# Designing a minibinder for a BLUF domain-containing protein

The target is a BLUF domain-containing protein from Campylobacterales.

Target sequence: MKQMIYASTATQTVNFDVIQKILTQCVANNNEFGISGMMIFDGKQFLQCIEGNEAEVNQLQKNIFSDPRHQDIHVIGEKEITVRVFSQWCMGYLNNERAIRQVFLDVSGSEEYALSTLSYEKAKLILLKLSYMI

Starting binder sequence: QVFSLRLRLDPDGSIEFGIRPSPYDPENEEAAEALLAKLENSGDSENTRFLIQALRWFLEQYRAYRSQ

Predicted structure:
Amino acid sequence: MKQMIYASTATQTVNFDVIQKILTQCVANNNEFGISGMMIFDGKQFLQCIEGNEAEVNQLQKNIFSDPRHQDIHVIGEKEITVRVFSQWCMGYLNNERAIRQVFLDVSGSEEYALSTLSYEKAKLILLKLSYMI
Amino acid sequence: QVFSLRLRLDPDGSIEFGIRPSPYDPENEEAAEALLAKLENSGDSENTRFLIQALRWFLEQYRAYRSQ
Repeated sequence: MKQMIYASTATQTVNFDVIQKILTQCVANNNEFGISGMMIFDGKQFLQCIEGNEAEVNQLQKNIFSDPRHQDIHVIGEKEITVRVFSQWCMGYLNNERAIRQVFLDVSGSEEYALSTLSYEKAKLILLKLSYMI
Repeated sequence: QVFSLRLRLDPDGSIEFGIRPSPYDPENEEAAEALLAKLENSGDSENTRFLIQALRWFLEQYRAYRSQ
């Protein structure tokens, strides 16, 4: 199986219409391809982990990278995995900016907030800790 | 298999949600329908509009997957 984590910048306001489209795609991807994951939005940037079968993750990556709803995509990393971290989710989502910034500080030890500078393991841990708040 | 939706609006206006694979449960569909009807009859607010949109989406998706 493959796991990947990326950060990106939204190109538009993230309102319910945008969220609804994301949710619909996440449900379909889980039902058809067994994709699981976790996503956060801090008011400007996304951080997302996706995991599943390698072929399906690779195809989803292509679709994500061509999506005009975000830009400045930075791949934090990709890993072969034998055990999923977010298998309980089709997709988790959290946009509590205060919680995101606090967990970032706790995990990274940095007062300079920057999602794209995270190591893979710190990005994964941040997403995992935030997923427990849902 | 269908899904469940967990949705929370915090007092500061932040949103948390999770979509999980779940066995079909007609009580979830019924509860969502009842809540939607209640909210559609209440006063208009930003939070109420958001909840109405989320419940309509949930019911549309839930019924579509249930019928497969």

All structures and outcomes here are computed rather than measured, with each effect drawn from comparing predicted interfaces.

## 1. F3Y, D12L, E16D and F17E

Are F3Y, D12L, E16D and F17E worth adding to the starting binder, our first reference?

Result: No, predicted binding declines sharply. The mutant cannot be placed reliably, so its contacts are unknown. In the reference, binder Phe17 rests against target Ile19, Leu23 and Tyr93, and binder Asp12 forms a salt bridge with target Arg98. Burying a charge in that hydrophobic patch and removing the bridge are both plausible costs.

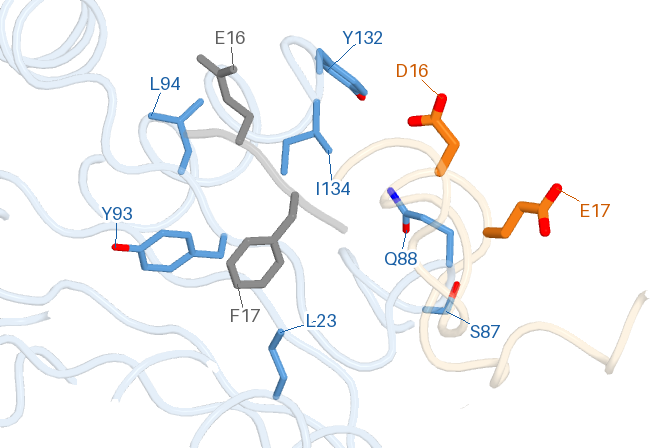
F17E and E16D, laid onto the reference pose, with old side chains gray, new ones orange and target residues, including Leu23, Tyr93 and Leu94, blue. Each close-up shows one of several predicted models, with close polar atoms joined by dashes; only those that persist from model to model count as bonds in the text.

## 2. E16A

Where does the E16A mutant land relative to the reference?

Result: Above it in predicted binding, so E16A is carried forward. On the binder's second strand, Glu16 touches target Leu94 and hydrogen-bonds to Asn96. Alanine gives up that bond but nestles against target Leu94 and Ile134, while binder Ile15 gains target Ile19 and Tyr93. A small nonpolar side chain seems to suit these hydrophobic neighbors.

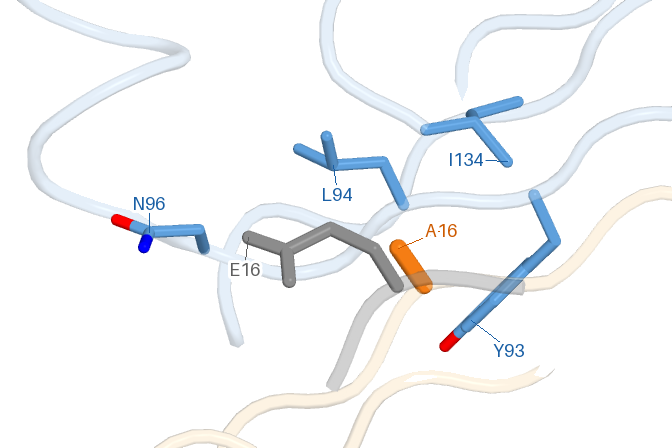
E16A beside target Leu94, Asn96 and Ile134.

## 3. A16N

Is A16N a gain, a loss or neutral for binding?

Result: A predicted loss. Asparagine keeps target Leu94 but loses Ile134, and binder Ile15 loses its new packing. A hydrogen bond from binder Asp10 to target Asn96 does not compensate, which suggests that a polar group fits poorly at binder position 16.

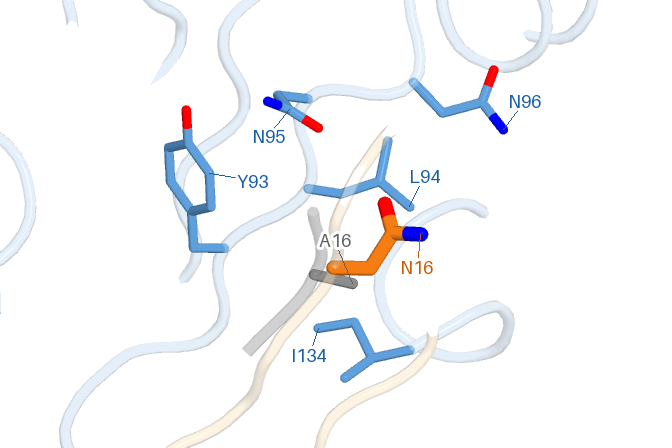
A16N near target Leu94, Asn96 and Ile134.

## 4. I19L

Would I19L be worth keeping for binding purposes?

Result: Not especially; predicted binding barely changes, and the reference stands. Either residue at this second-strand position touches target Leu23 and pairs its backbone with Cys90 and Met91. Leucine loses target Val27, but the preserved pairing and hydrophobic character may explain the tolerance.

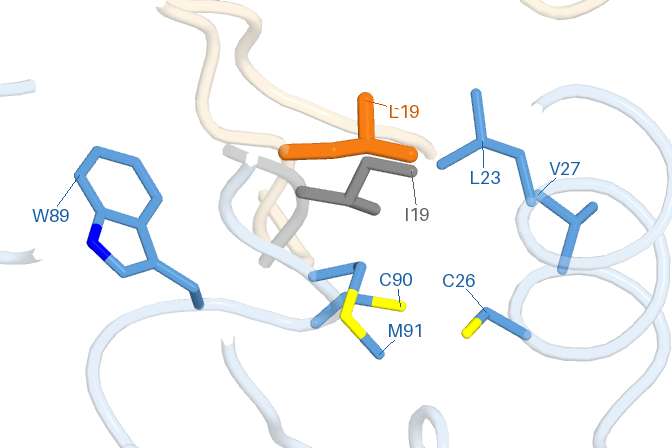
I19L among target Leu23, Val27, Cys90 and Met91.

## 5. F3Y, R6E, S14G and Q53G

Where does a mutant combining F3Y, R6E, S14G and Q53G land?

Result: Above the reference in the prediction, and all four mutations are kept. On the binder's first strand, Tyr3 retains target Val27 and adds a hydrogen bond to Asn31, while binder position 6 trades target Ile134 for Trp89. The glycines leave little contact with target Asn95, Asn96 and Phe16, but binder Asp10 and Asp12 gain hydrogen bonds to target Asn96. Tyrosine's hydroxyl may help, though no mutation can be credited alone.

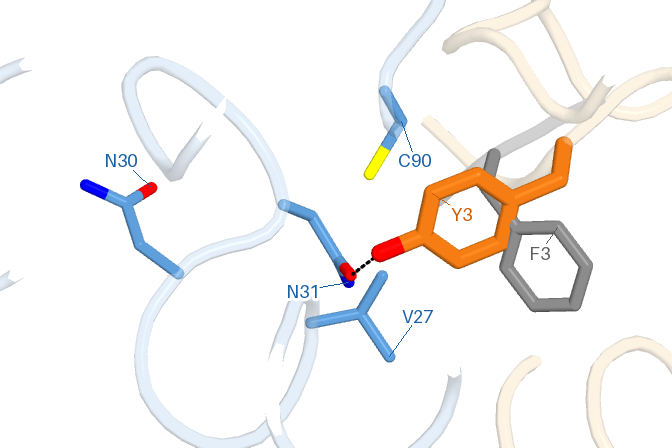
F3Y beside target Val27, Asn30, Asn31 and Cys90.

## 6. F50I

Does F50I count as a gain, a loss or neutral?

Result: A predicted gain, making this the reference. In the binder's second helix, Phe50 touches target Asn15, Phe16, Ile19 and Tyr93; isoleucine keeps only Asn15. However, binder Ile15 regains target Tyr93, binder Glu46 reaches target Thr13, and binder Asn47 hydrogen-bonds to target Asn95. The smaller side chain may let its neighbors settle closer.

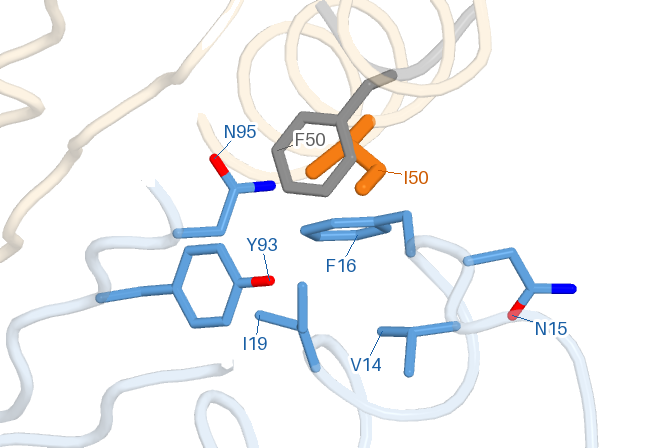
F50I near target Asn15, Phe16, Ile19 and Tyr93.

## 7. I15R and N47L

If I15R and N47L were adopted together, would they be worth keeping?

Result: No, modelled binding falls steeply. Binder Arg15 maintains backbone pairing with target Asn95 but loses isoleucine's packing against Tyr93. Binder Leu47 cannot make asparagine's side-chain hydrogen bond to target Asn95. Either mismatch could contribute.

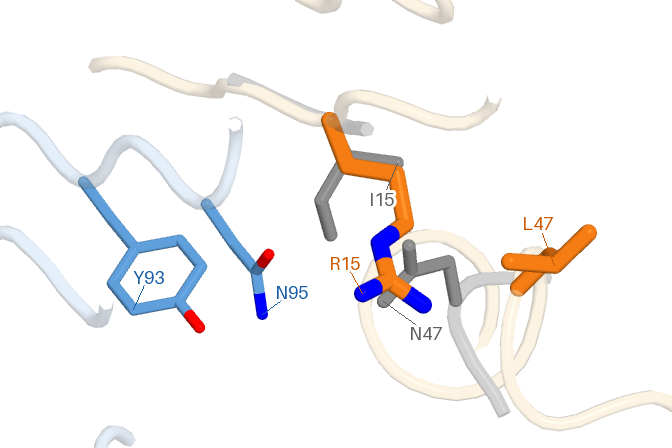
I15R and N47L with target Tyr93 and Asn95.

## 8. I15A

How does I15A place against the reference?

Result: Far below it in predicted binding. The binder's second-strand backbone still bonds to target Asn95, but alanine does not reach Tyr93, and the binder helix loses contact with target Thr13 and Asn15. Isoleucine's hydrophobic bulk probably supports this whole corner of the interface.

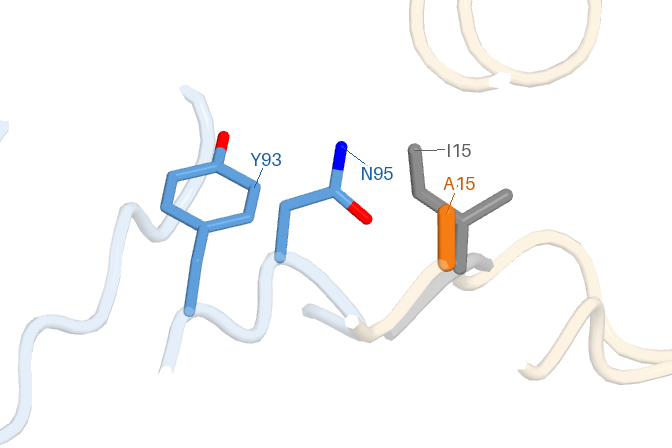
I15A with target Tyr93 and Asn95.

## 9. E46K

Which label fits E46K: gain, loss or neutral?

Result: Loss, as computed. Glu46, on the binder's second helix, lies against target Thr13, whereas lysine only grazes Val14. The charge reversal may matter, but no salt bridge is lost, and the contacts leave the cause uncertain.

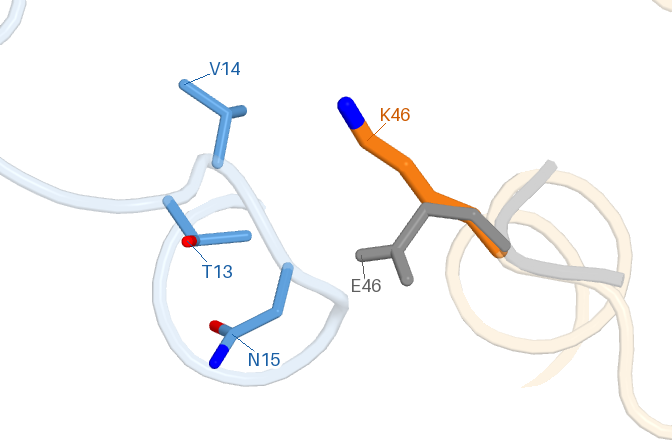
E46K near target Thr13, Val14 and Asn15.

## 10. E6W and R8L

Are E6W and R8L worth adopting as a pair?

Result: No, binding is predicted to be much weaker. On the binder's first strand, Trp6 touches target Trp89 just as glutamate does. Binder Leu8 loses arginine's hydrogen bond to the backbone of target Met133, and binder Ala16 loses target Ile134. A looser hold on the target's C-terminus may be responsible, though the mutations are not tested separately.

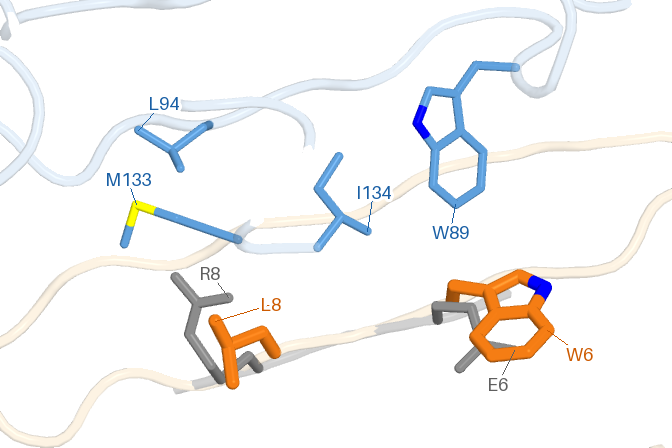
E6W and R8L near target Trp89, Met133 and Ile134.

## 11. R20K

Where does R20K fall relative to the reference?

Result: Below it in the prediction. Both side chains lie against target Trp89 from the binder's second strand, while binder Glu46 shifts from target Thr13 to Asn15. Arginine's flat guanidinium group may suit the aromatic ring better, although the contacts alone do not explain the difference.

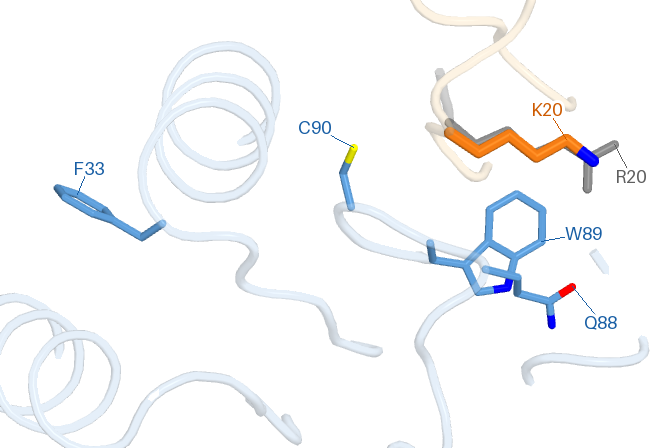
R20K beside target Gln88, Trp89 and Cys90.

## 12. Y3R, A16D, I19L and E46R

Do Y3R, A16D, I19L and E46R add up to a gain, a loss or no change?

Result: A large predicted loss, with no dependable binding arrangement. In the reference, binder Tyr3 touches target Val27 and Cys90, and binder Ala16 touches target Leu94 and Ile134. Charges probably suit neither patch. E46R also echoes the unfavorable E46K, while I19L was neutral earlier, but the blame cannot be divided.

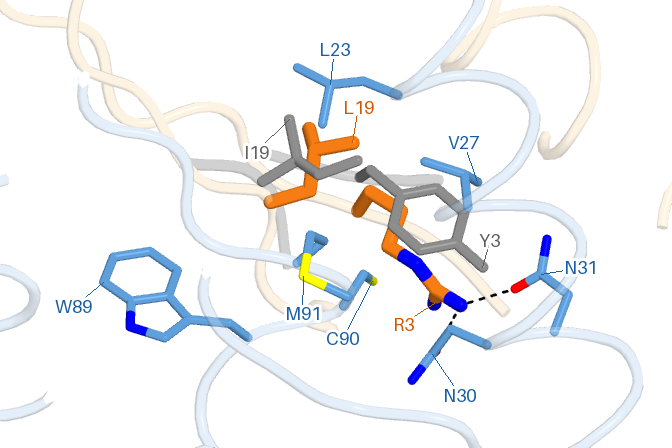
I19L and Y3R with target Leu23, Val27, Asn31 and Cys90.

## 13. A16I and F17L

Would A16I with F17L earn a place in the binder?

Result: No, predicted binding declines. Binder Ile16 adds contact with target Met133, but binder Leu17 loses target Ile19 and Leu23, keeping only Tyr93. Losing the aromatic ring's reach is a plausible cause, though the larger residue beside it could also contribute.

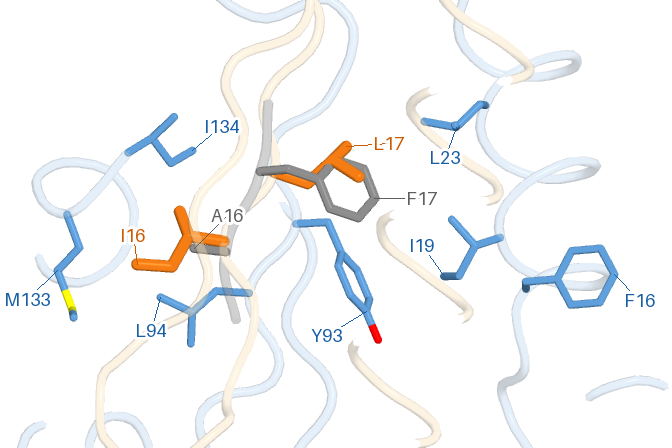
F17L and A16I among target Ile19, Leu23, Tyr93, Leu94 and Met133.

## 14. F17Q

Does F17Q land above, below or level with the reference?

Result: Below it in modelled binding. Glutamine hydrogen-bonds to target Gln20 and still touches Leu23, but loses the packing against Ile19 and Tyr93. Farther along the strand, binder Ile19 loses its backbone pairing with target Met91. A new polar bond apparently cannot replace a well-seated hydrophobic ring.

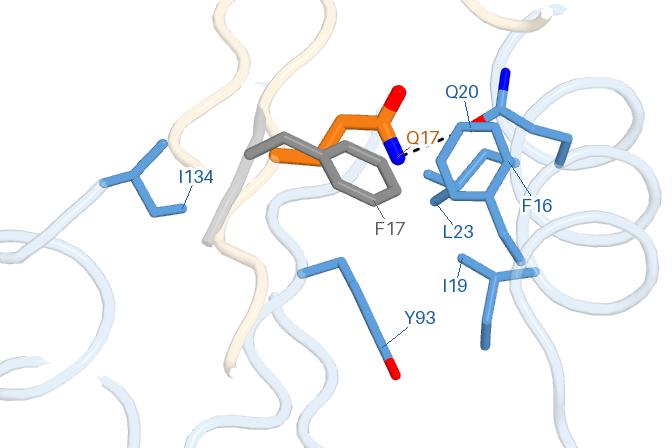
F17Q among target Ile19, Gln20, Leu23 and Tyr93.

## 15. I19L and A54V

Is I19L combined with A54V a gain, a loss or neutral?

Result: A predicted gain, and both mutations join the reference. Binder Leu19 preserves isoleucine's contacts. On the binder's second helix, Val54 keeps target Phe16 and extends to Leu23, while binder Phe17 gains target Met91. Valine may fill spare hydrophobic space, but I19L was neutral only in an earlier background, so the gain belongs to the pair.

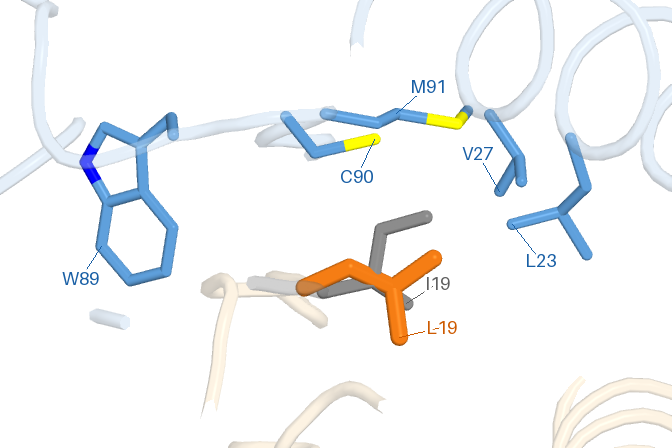
I19L beside target Leu23, Cys90 and Met91.

## 16. F17L and N47S

Would F17L and N47S be worth carrying forward?

Result: No, binding is expected to weaken. Binder Leu17 holds target Leu23 and Tyr93 but loses Ile19 and Met91. Binder Ser47 lacks asparagine's hydrogen bond to target Asn95. Both smaller side chains seem to fall short of their partners, and either could account for the decline.

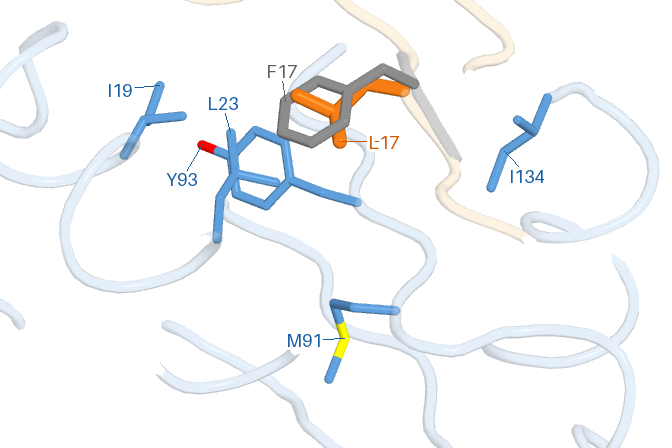
F17L among target Ile19, Leu23, Met91 and Tyr93.

## 17. S67A

Where does S67A stand relative to the reference?

Result: On par in predicted binding, so it is not adopted. Near the binder's C-terminus, neither serine nor alanine makes lasting contact with the target, which probably explains the indifference.

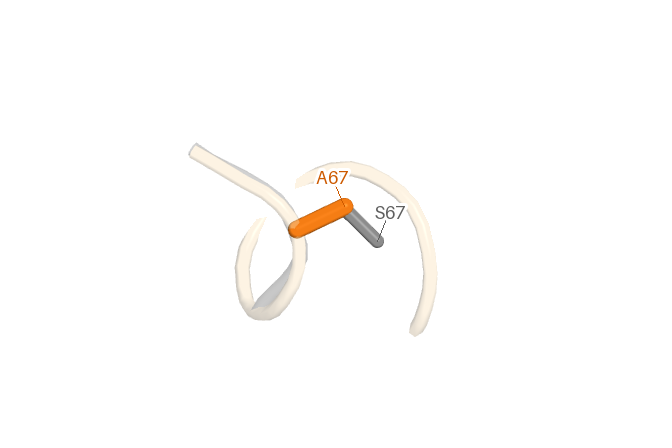
S67A, with no target residue close enough to be drawn.

## What this target wants from a binder

The best design is mutant 15, which carries F3Y, R6E, S14G, E16A, I19L, F50I, Q53G and A54V. It is predicted to bind far better than the starting binder, with a confidently modelled interface.

Final binder sequence: QVYSLELRLDPDGGIAFGLRPSPYDPENEEAAEALLAKLENSGDSENTRILIGVLRWFLEQYRAYRSQ

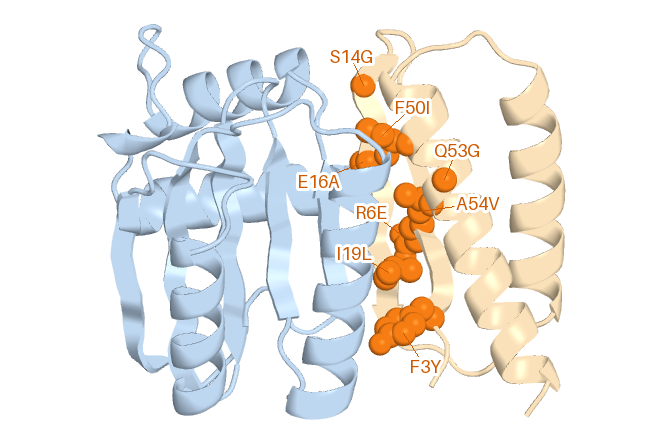
The whole final complex, with the target pale blue, the binder pale orange and side chains that differ from the start as orange spheres.

The predictions favor a binder strand whose backbone pairs with target Cys90, Met91, Tyr93 and Asn95. Along that binder strand, they favor hydrophobic bulk at Ile15, a small nonpolar Ala16, an aromatic Phe17, leucine or isoleucine at position 19, and arginine over lysine at position 20.

Around this core, the favored binder sets medium-sized hydrophobic residues, Ile50 and Val54, against the target surface from Asn15 to Leu23. Binder Trp57, never varied, covers target Leu23 and Val27. Hydrogen bonds complete the modelled interface, including binder Tyr3 to target Asn31, binder Arg8 to target Met133 and binder Asn47 to target Asn95, although none of these positions is tested alone.

The predictions disfavor polar or charged residues at binder positions 16 and 17, shrinking Ile15, and a positive charge at position 46. Every mutant that replaces binder Phe17 fares worse, making its ring a priority to preserve.